The binder covers a patch of β-strands and connecting loops on the Holliday junction branch migration complex subunit RuvA from a Thermotogota bacterium. This surface offers hydrophobic side chains, a few charged ones, and backbone groups available for hydrogen bonding.

Target sequence: MLTVVRGKVFGKRDDLLFVDVGSFVLQIRCDRETIESLSKDEDVELHTHLVFNQDGVAIYGFLKESKLRFFEKIMKVSKIGPRTALRIISSTEAGMIARLIKDQDADRLARIPGIGKKTAERLIMELKDEDLGDISQYTPFLTDAVEALVSLGFSRGESNSAVRSVYQQGMGISDIVREALAKLGRKGSE

Starting design, a 65-residue minibinder: DPEEDNRKFLQVLTEAQELYRKTGRLLTKEEHEAILAKYGAEPEVDEDGDLVYRNGDTVVILKTQ

The two are predicted to dock like this:
């Protein structure tokens, strides 16, 4: 029934999106990227997961079905609930988290805000052999590289452009950041 | 009973949306009240004057004509 919600954005507050579906306005918990990408009165289609607990029915929603599936897998990890899973997905690009799990890189995973060392180890232990979805629908490892450049003062637009222009399959995050910085530095000096 | 209240919440939303889809128009306040009453519930009016249905921490605004 509530596997997909279609409507018009009524408003947003923190991690809540309010969606007008006709007869009522629903509150849906979304990741930060989704909240930031949507504006009032915009048409939206969300893939949703319902959580039933003592505090009522909570609705979690994502623009992409693949992100919903990843959220659902994260929630099944021991000691990870839906709010924590949402925080994890909101902390960086879902493709980056999936890659770090597959590479079993607990140290890099643990440096993501909201993920401690024990949580990183649980994510790897329980998910490393799972099908985490079509990785091509996630931004691969480019999110950490883009965020690093943004933290250094570059715009998100120019950071994305630089990272995409230097990225080659097999590059690590450090290499991507280094090459993108070199590209941005040359343009700035010129 | 939180489990029963959660089930009723979904049933109310389903019925309201089904009636909206069937008629092609916003429900009246009376239609919302009638649906909620089937499940032993009443709507509330919030501080902004909106008709709402609360289930624990979850609140939906019931749109009316």
């Amino acid at each position: 029934m509530l596997t997909v919600v279609r409507g018009k954005v009524f408003g947003k507050r923190d991690d809540l999106l309010f969606v007008d579906v006709g007869s009522f306005v629903l509150q849906i918990r979304c990741d930060r990227e989704t909240i930031e990408s949507l504006s009032k009165d915009e048409d939206v289609e969300l893939h949703t997961h319902l959580v039933f607990n003592q505090d009522g029915v909570a609705i979690y929603g994502f623009l992409k079905e693949s992100k919903l599936r990843f959220f659902e897998k994260i929630m099944k990890v021991s000691k990870i609930g839906p709010r924590t899973a949402l925080r994890i997905i909101s902390s960086t690009e879902a493709g980056m988290i999936a890659r770090l799990i597959k590479d079993q890189d607990a140290d890099r995973l643990a440096r993501i805000p909201g993920i401690g060392k024990k949580t990183a180890e649980r994510l790897i232990m329980e998910l490393k052999d799972e099908d985490l979805g079509d990785i091509s629908q996630y931004t691969p490892f480019l999110t950490d590289a883009v965020e690093a450049l943004v933290s250094l003062g570059f715009s998100r637009g120019e950071s994305n452009s630089a990272v995409r222009s230097v990225y080659q399959q097999g590059m690590g995050i450090s290499d991507i950041v280094r090459e993108a910085l070199a590209k941005l530095g040359r343009k700035g000096s010129e | 009973d939180p489990e029963e209240d959660n089930r009723k919440f979904l049933q109310v939303l389903t019925e309201a949306q089904e009636l909206y889809r069937k008629t092609g128009r916003l429900l009246t306040k009376e239609e919302h009240e009638a649906i909620l009453a089937k499940y032993g519930a009443e709507p509330e009016v919030d501080e902004d004057g909106d008709l709402v249905y609360r289930n624990g921490d979850t609140v939906v605004i019931l749109k009316t004509q």

The binder's first helix runs across target F52, V57 and F24, while its third strand pairs with the target strand around V25. Each round mutates the parent, meaning the best design so far. All structures and outcomes are computed rather than measured, with the effect of each sequence change inferred from how a model rates the predicted interface.

## Round 1: positions 55, 57 and 60

The binder bearing N55->S/D57->N/V60->A is predicted to underperform the parent. In the second strand, S55 only grazes the target, much as N55 does. N57, in the following loop, removes a like-charge encounter with target D55 and keeps the backbone hydrogen bond, but no longer packs against it. In the third strand, A60 leans on target F24 instead of L26. Lost packing may outweigh the electrostatic relief, and the parent stays.

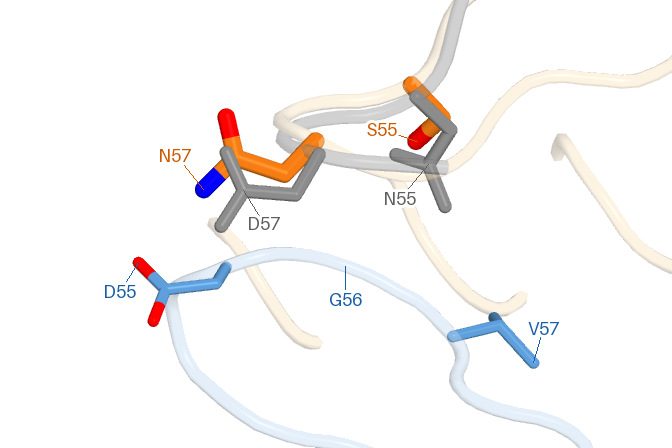
D57->N and N55->S are shown near target D55, G56 and V57, with old side chains gray, new ones orange and target residues blue. Here and below, any dashes link polar atoms that lie close in one sampled model; the text counts only contacts that most of the models share.

## Round 2: positions 2 and 32

The binder is altered by P2->S/H32->Y. Its predicted grip on the target stays about as it was. At the start of the first helix, serine rests on target Q54 just as proline does. Y32, in the second helix, hydrogen-bonds to the backbone of target S23, which histidine only brushes, while binder Q17 stops packing on target V21. A new hydrogen bond need not bring a net gain, and neither mutation is kept.

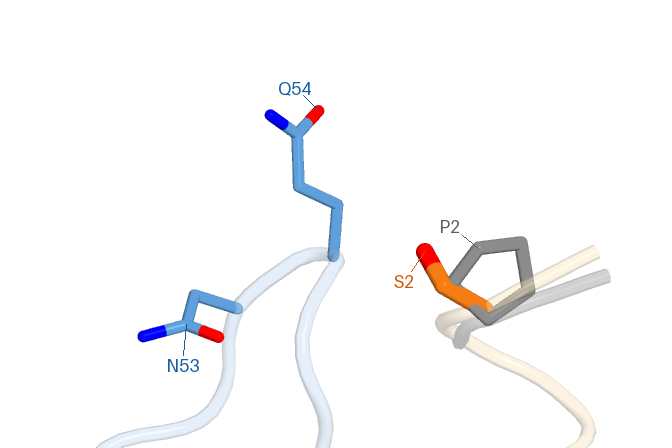
P2->S is shown beside target N53 and Q54.

## Round 3: positions 6, 13 and 27

With N6->A/L13->V/L27->Q, the predicted affinity falls sharply. In the first helix, N6 fits against target F52, G56 and V57 and hydrogen-bonds to the backbone of target N53; alanine retains only the F52 contact. V13 still meets target F24, though with a shorter side chain, and loop position 27 remains peripheral. Trimming the helix face is a plausible cause, so far unseparated from the loop mutation. The parent stands.

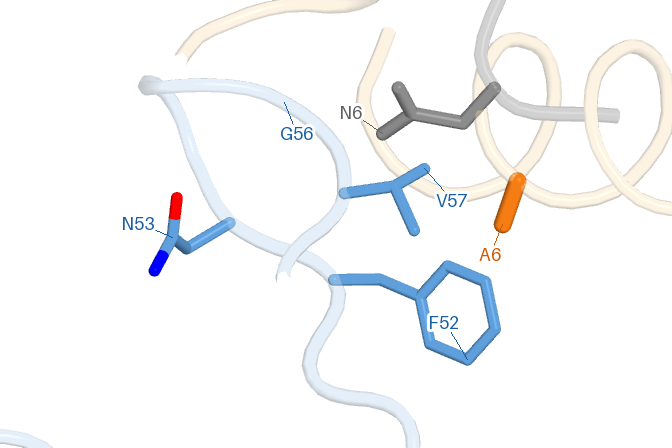
N6->A is shown with target F52, N53, G56 and V57.

## Round 4: positions 20 and 27

After Y20->R/L27->W, the predicted affinity is far lower, and the model cannot place the binder reliably. In the parent, helix residue Y20 lies against target G22 and S23, where glycine's lack of a side chain lets a flat ring approach the backbone. Flexible, charged arginine may suit that spot poorly, or tryptophan may crowd target S23. Without a trustworthy structure these remain guesses, and both mutations are dropped.

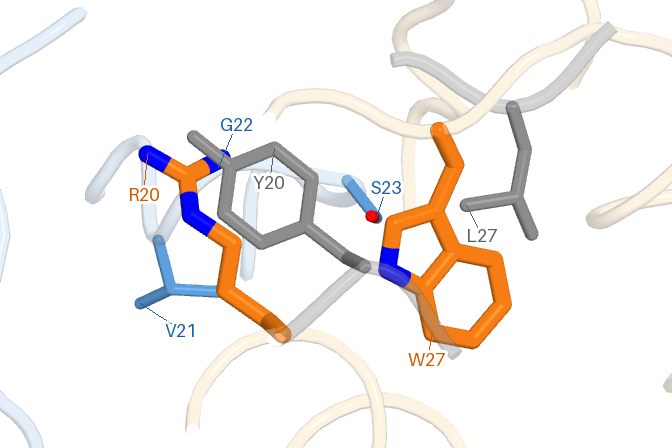
Y20->R and L27->W are shown near target V21, G22 and S23.

## Round 5: positions 9, 13 and 17

The binder bearing F9->G/L13->V/Q17->V is predicted to do much worse than the parent, again with no dependable placement. The parent's F9 covers target V57, L13 meets target F24, and Q17 hydrogen-bonds to the target's V21 backbone and to S23. Glycine removes the ring and tends to destabilize helices, while valine has no polar group to replace the amide. Any of these could contribute, and none is kept.

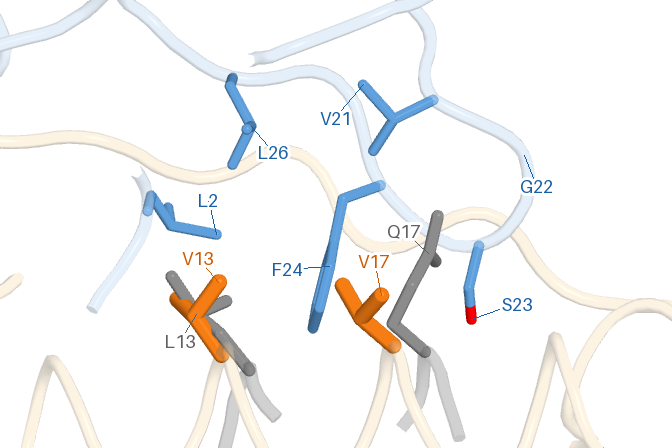
Q17->V and L13->V are shown with target V21, G22, S23, F24 and L26.

## Round 6: positions 5, 53 and 55

The binder is altered by D5->R/Y53->V/N55->S. Its predicted grip is thereby tightened, and this design becomes the parent. D5, in the first helix, has no steady contact, whereas the longer arginine reaches the backbone of target Q54. S55 now hydrogen-bonds to the backbone of target V57, and binder D57 shifts from the like-charged target D55 toward target Q27. Position 53 stays off the interface. The same serine forms no such bond in round 1, so its role seems to depend on its neighbours.

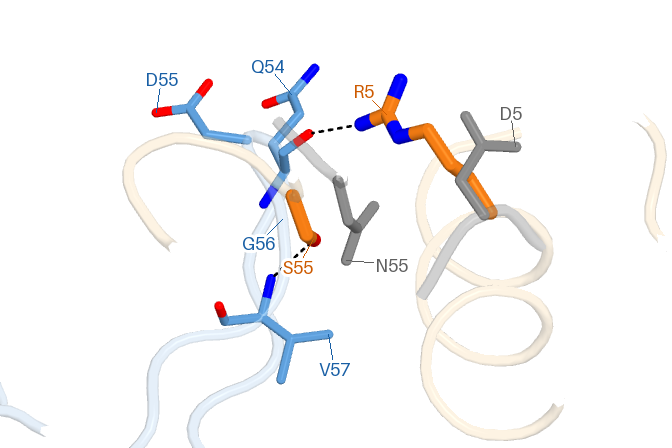
N55->S and D5->R are shown with target Q54, D55, G56 and V57.

## Round 7: positions 13 and 20

With L13->Q/Y20->N, the predicted affinity drops steeply, and no convincing bound arrangement emerges. The parent's L13 presses on target F24, and its Y20 on target G22 and S23. Amides in their place offer less nonpolar surface and are costly to bury without hydrogen-bond partners, which may explain the loss. Both mutations are discarded.

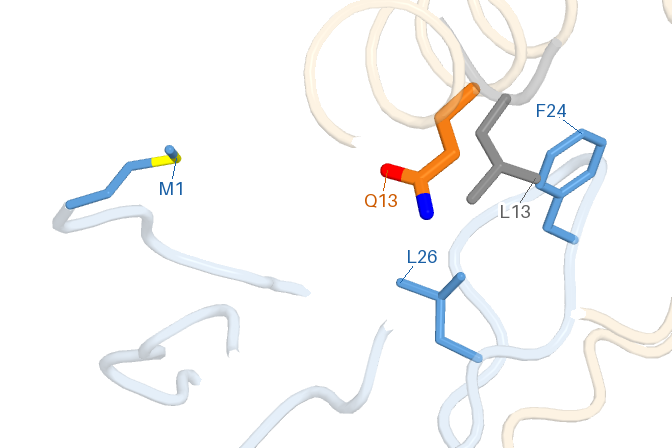
L13->Q is shown near target M1, F24 and L26.

## Round 8: positions 59 and 60

After V59->I/V60->A, the predicted affinity is higher, and both mutations are carried forward. I59 preserves the backbone pairing with target Q27, and its extra carbon accompanies new packing against target F18 and Q27. A60 only skims target F24 and L26, which valine contacts firmly. A small residue might let the strands settle together, but alanine also appears in the weaker design of round 1, so it is no guarantee of a gain.

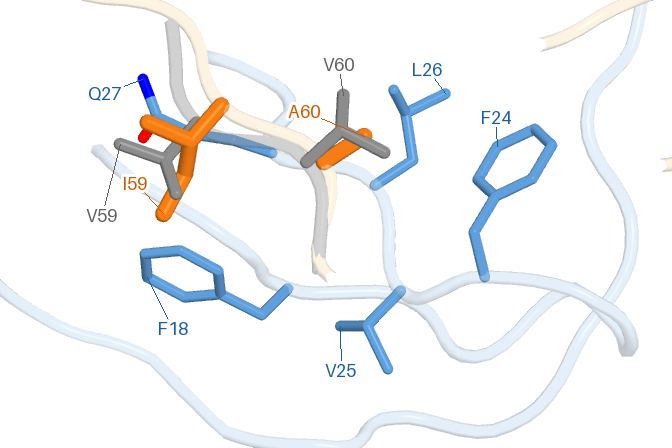
V59->I and V60->A are shown with target F18, F24, V25, L26 and Q27.

## Round 9: positions 55 and 60

The binder bearing S55->A/A60->V is predicted to fall far short of the parent. A55 still touches target V57 but lacks a hydroxyl to bond with its backbone. V60 regains contact with target F24 and L26, while binder Q17 loses hold of target V21 and binder L10 leaves target L50. The missing bond, a displaced helix or both could be responsible. S55 and A60 remain.

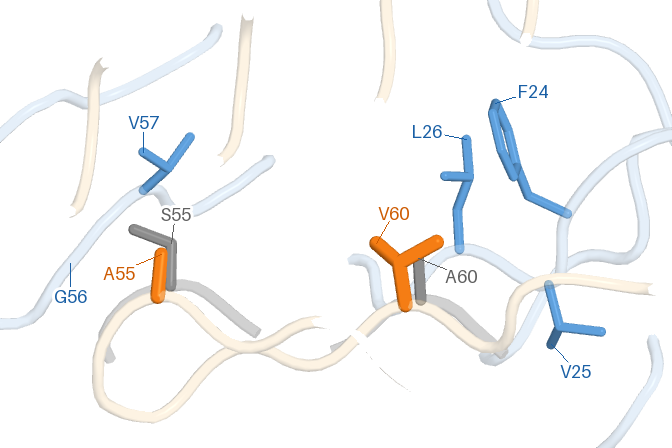
S55->A and A60->V are shown with target F24, V25, L26, G56 and V57.

## Round 10: positions 2, 3 and 47

The binder is altered by P2->T/E3->A/E47->A. Its modelled grip is essentially unchanged. Threonine keeps proline's contact with target Q54 and adds a hydrogen bond to its backbone. However, binder R5 moves from that backbone to target D55, and binder N6 loses its bond to target N53, so the loop seems merely to trade partners. Positions 3 and 47 have no steady target contact before or after. The parent is retained.

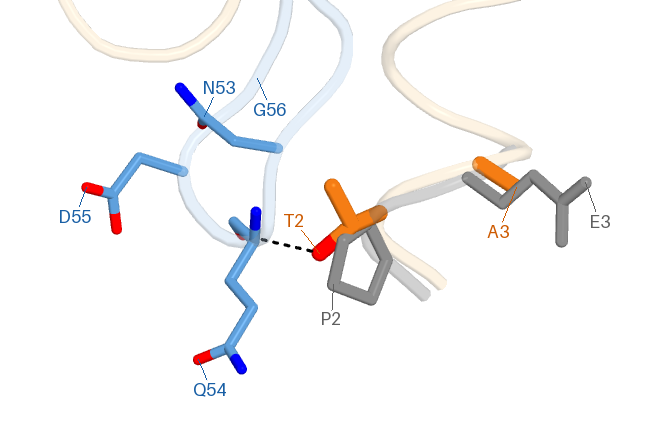
P2->T and E3->A are shown near target N53, Q54, D55 and G56.

## Round 11: positions 2 and 30

With P2->T/E30->A, the predicted affinity stays about where it was. T2 again bonds to the backbone of target Q54, while binder R5 and N6 give up their bonds to the same loop. Position 30, in the second helix, stays clear of the target. Threonine thus looks roughly neutral here, and the parent is unchanged.

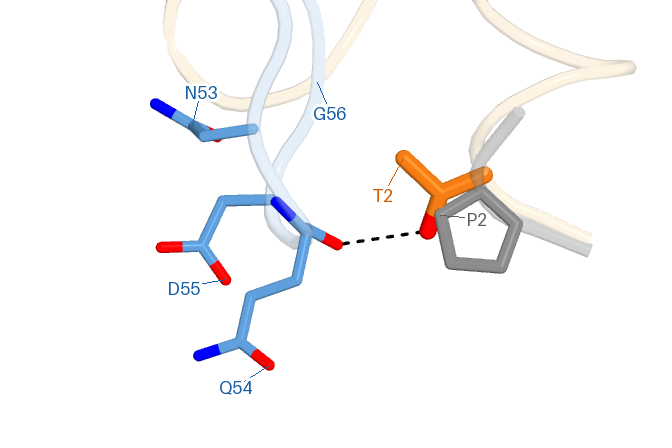
P2->T is shown with target N53, Q54, D55 and G56.

## Round 12: positions 2, 10 and 16

After P2->T/L10->F/A16->S, the predicted affinity is higher, making this the new parent. L10 packs against target L50 and F52, whereas F10 spans target F52 and V57, a hydrophobic patch well suited to an aromatic ring. T2 behaves as before, and helix position 16 only grazes target S23 as either residue. F10 is therefore the likeliest contributor, although it is never tested apart from S16.

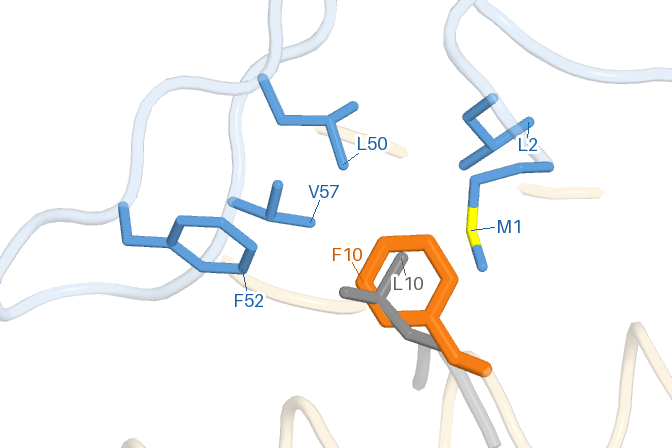
L10->F is shown with target M1, L2, L50, F52 and V57.

## Round 13: positions 20, 57 and 59

The binder bearing Y20->D/D57->S/I59->F is predicted to perform far below the parent. S57 and F59 keep their predecessors' contacts around target F18 and Q27. D20 hydrogen-bonds to target S23 but leaves target G22 uncovered, and binder Q17 loses contact with target V21. These changes point toward the missing tyrosine ring, without clearing the other mutations. All are set aside.

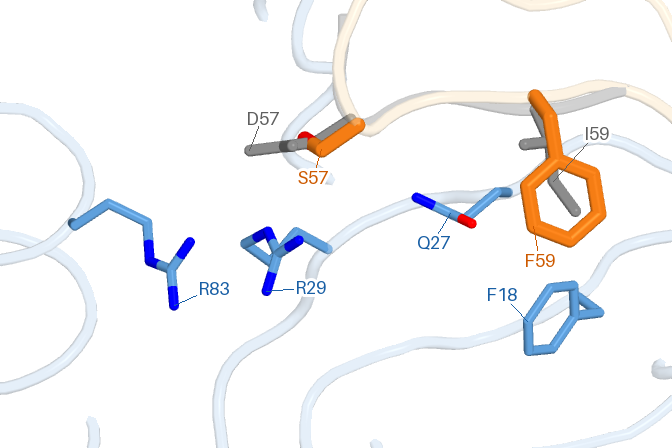
I59->F and D57->S are shown with target F18, Q27, R29 and R83.

## Round 14: positions 60 and 62

The binder is altered by A60->L/L62->W. Its predicted grip is greatly loosened, leaving its position on the target uncertain. In the parent, these third-strand residues lightly touch the target stretch from S23 to L26. Light contact need not mean spare room, and larger side chains may obstruct the strand pairing or disturb the binder's own fold. Neither is adopted.

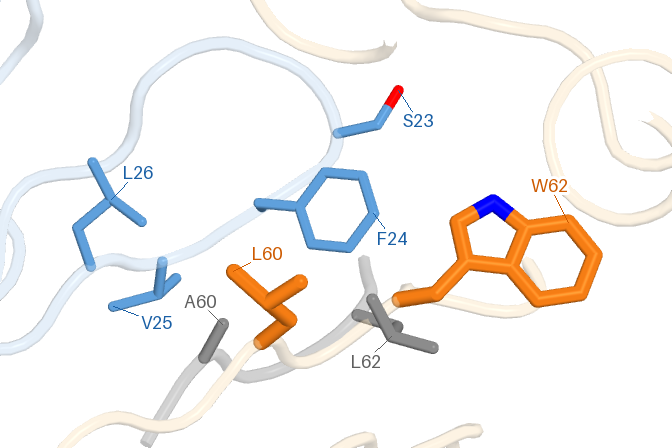
A60->L and L62->W are shown beside target S23, F24, V25 and L26.

## Round 15: positions 6, 20 and 60

With N6->M/Y20->Q/A60->F, the predicted affinity falls. M6 keeps contact with target F52 but loses G56. Q20 replaces ring packing on target G22 with a hydrogen bond to its backbone. F60 reaches target L26 and V57, while binder F10 loses V57, suggesting that the new ring competes with the helix for space. The cost cannot be divided among the mutations, and the parent stays.

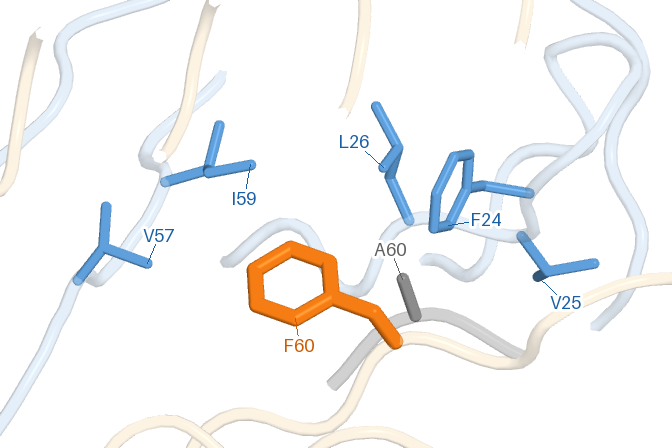
A60->F is shown with target F24, V25, L26, V57 and I59.

## Round 16: positions 55, 59 and 63

After S55->N/I59->V/K63->R, the predicted affinity is lower. N55 bonds to target V57 through its backbone rather than its side chain, and V59 no longer reaches target F18. R63, near the binder's C-terminus, reproduces lysine's contacts, including the salt bridge with target D20. The reversions at 55 and 59 are thus the likelier causes, and the parent is kept.

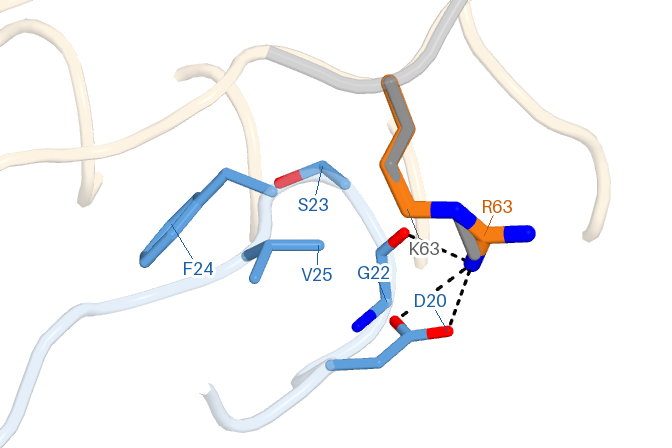
K63->R is shown with target D20, G22, S23, F24 and V25.

## The best design

The round 12 design is best overall, with a confidently modelled interface and predicted binding far better than at the start. It carries P2->T/D5->R/L10->F/A16->S/Y53->V/N55->S/V59->I/V60->A.

Final sequence: DTEERNRKFFQVLTESQELYRKTGRLLTKEEHEAILAKYGAEPEVDEDGDLVVRSGDTIAILKTQ

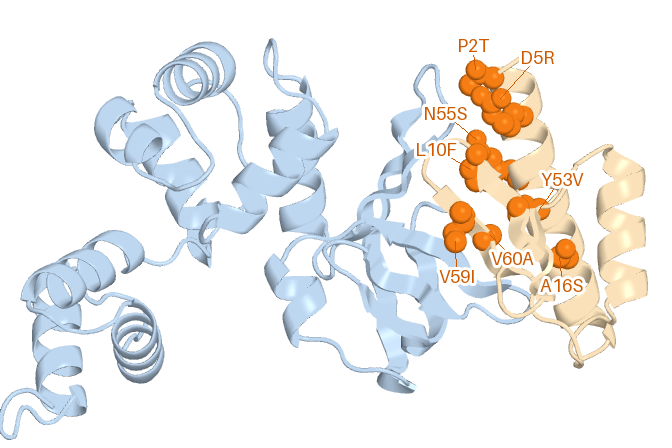
The whole final complex is shown with the target pale blue, the binder pale orange and side chains that differ from the start as orange spheres.

## What this target wants

The predictions favor a helix with substantial hydrophobic side chains: binder F9 and F10 over target V57 and F52, and L13 on target F24. Alongside them, N6 fits against target F52 and G56, Q17 supplies an amide to target V21 and S23, and Y20 lays a ring over target G22 and S23.

They also favor backbone pairing of binder I59 and I61 with target Q27 and V25, with isoleucine at 59 reaching target F18. The best design has a hydroxyl at 55 for the target V57 backbone, a small residue at 60, and a positive charge at 63 facing target D20. Its R5 reaches the target loop at D55, while position 2 appears tolerant.

Since mutations always come in groups, these preferences are inferences. The predictions argue against shrinking the helix's contact residues, replacing L13 or Y20 with polar or charged side chains, and adding bulk at 60 and 62.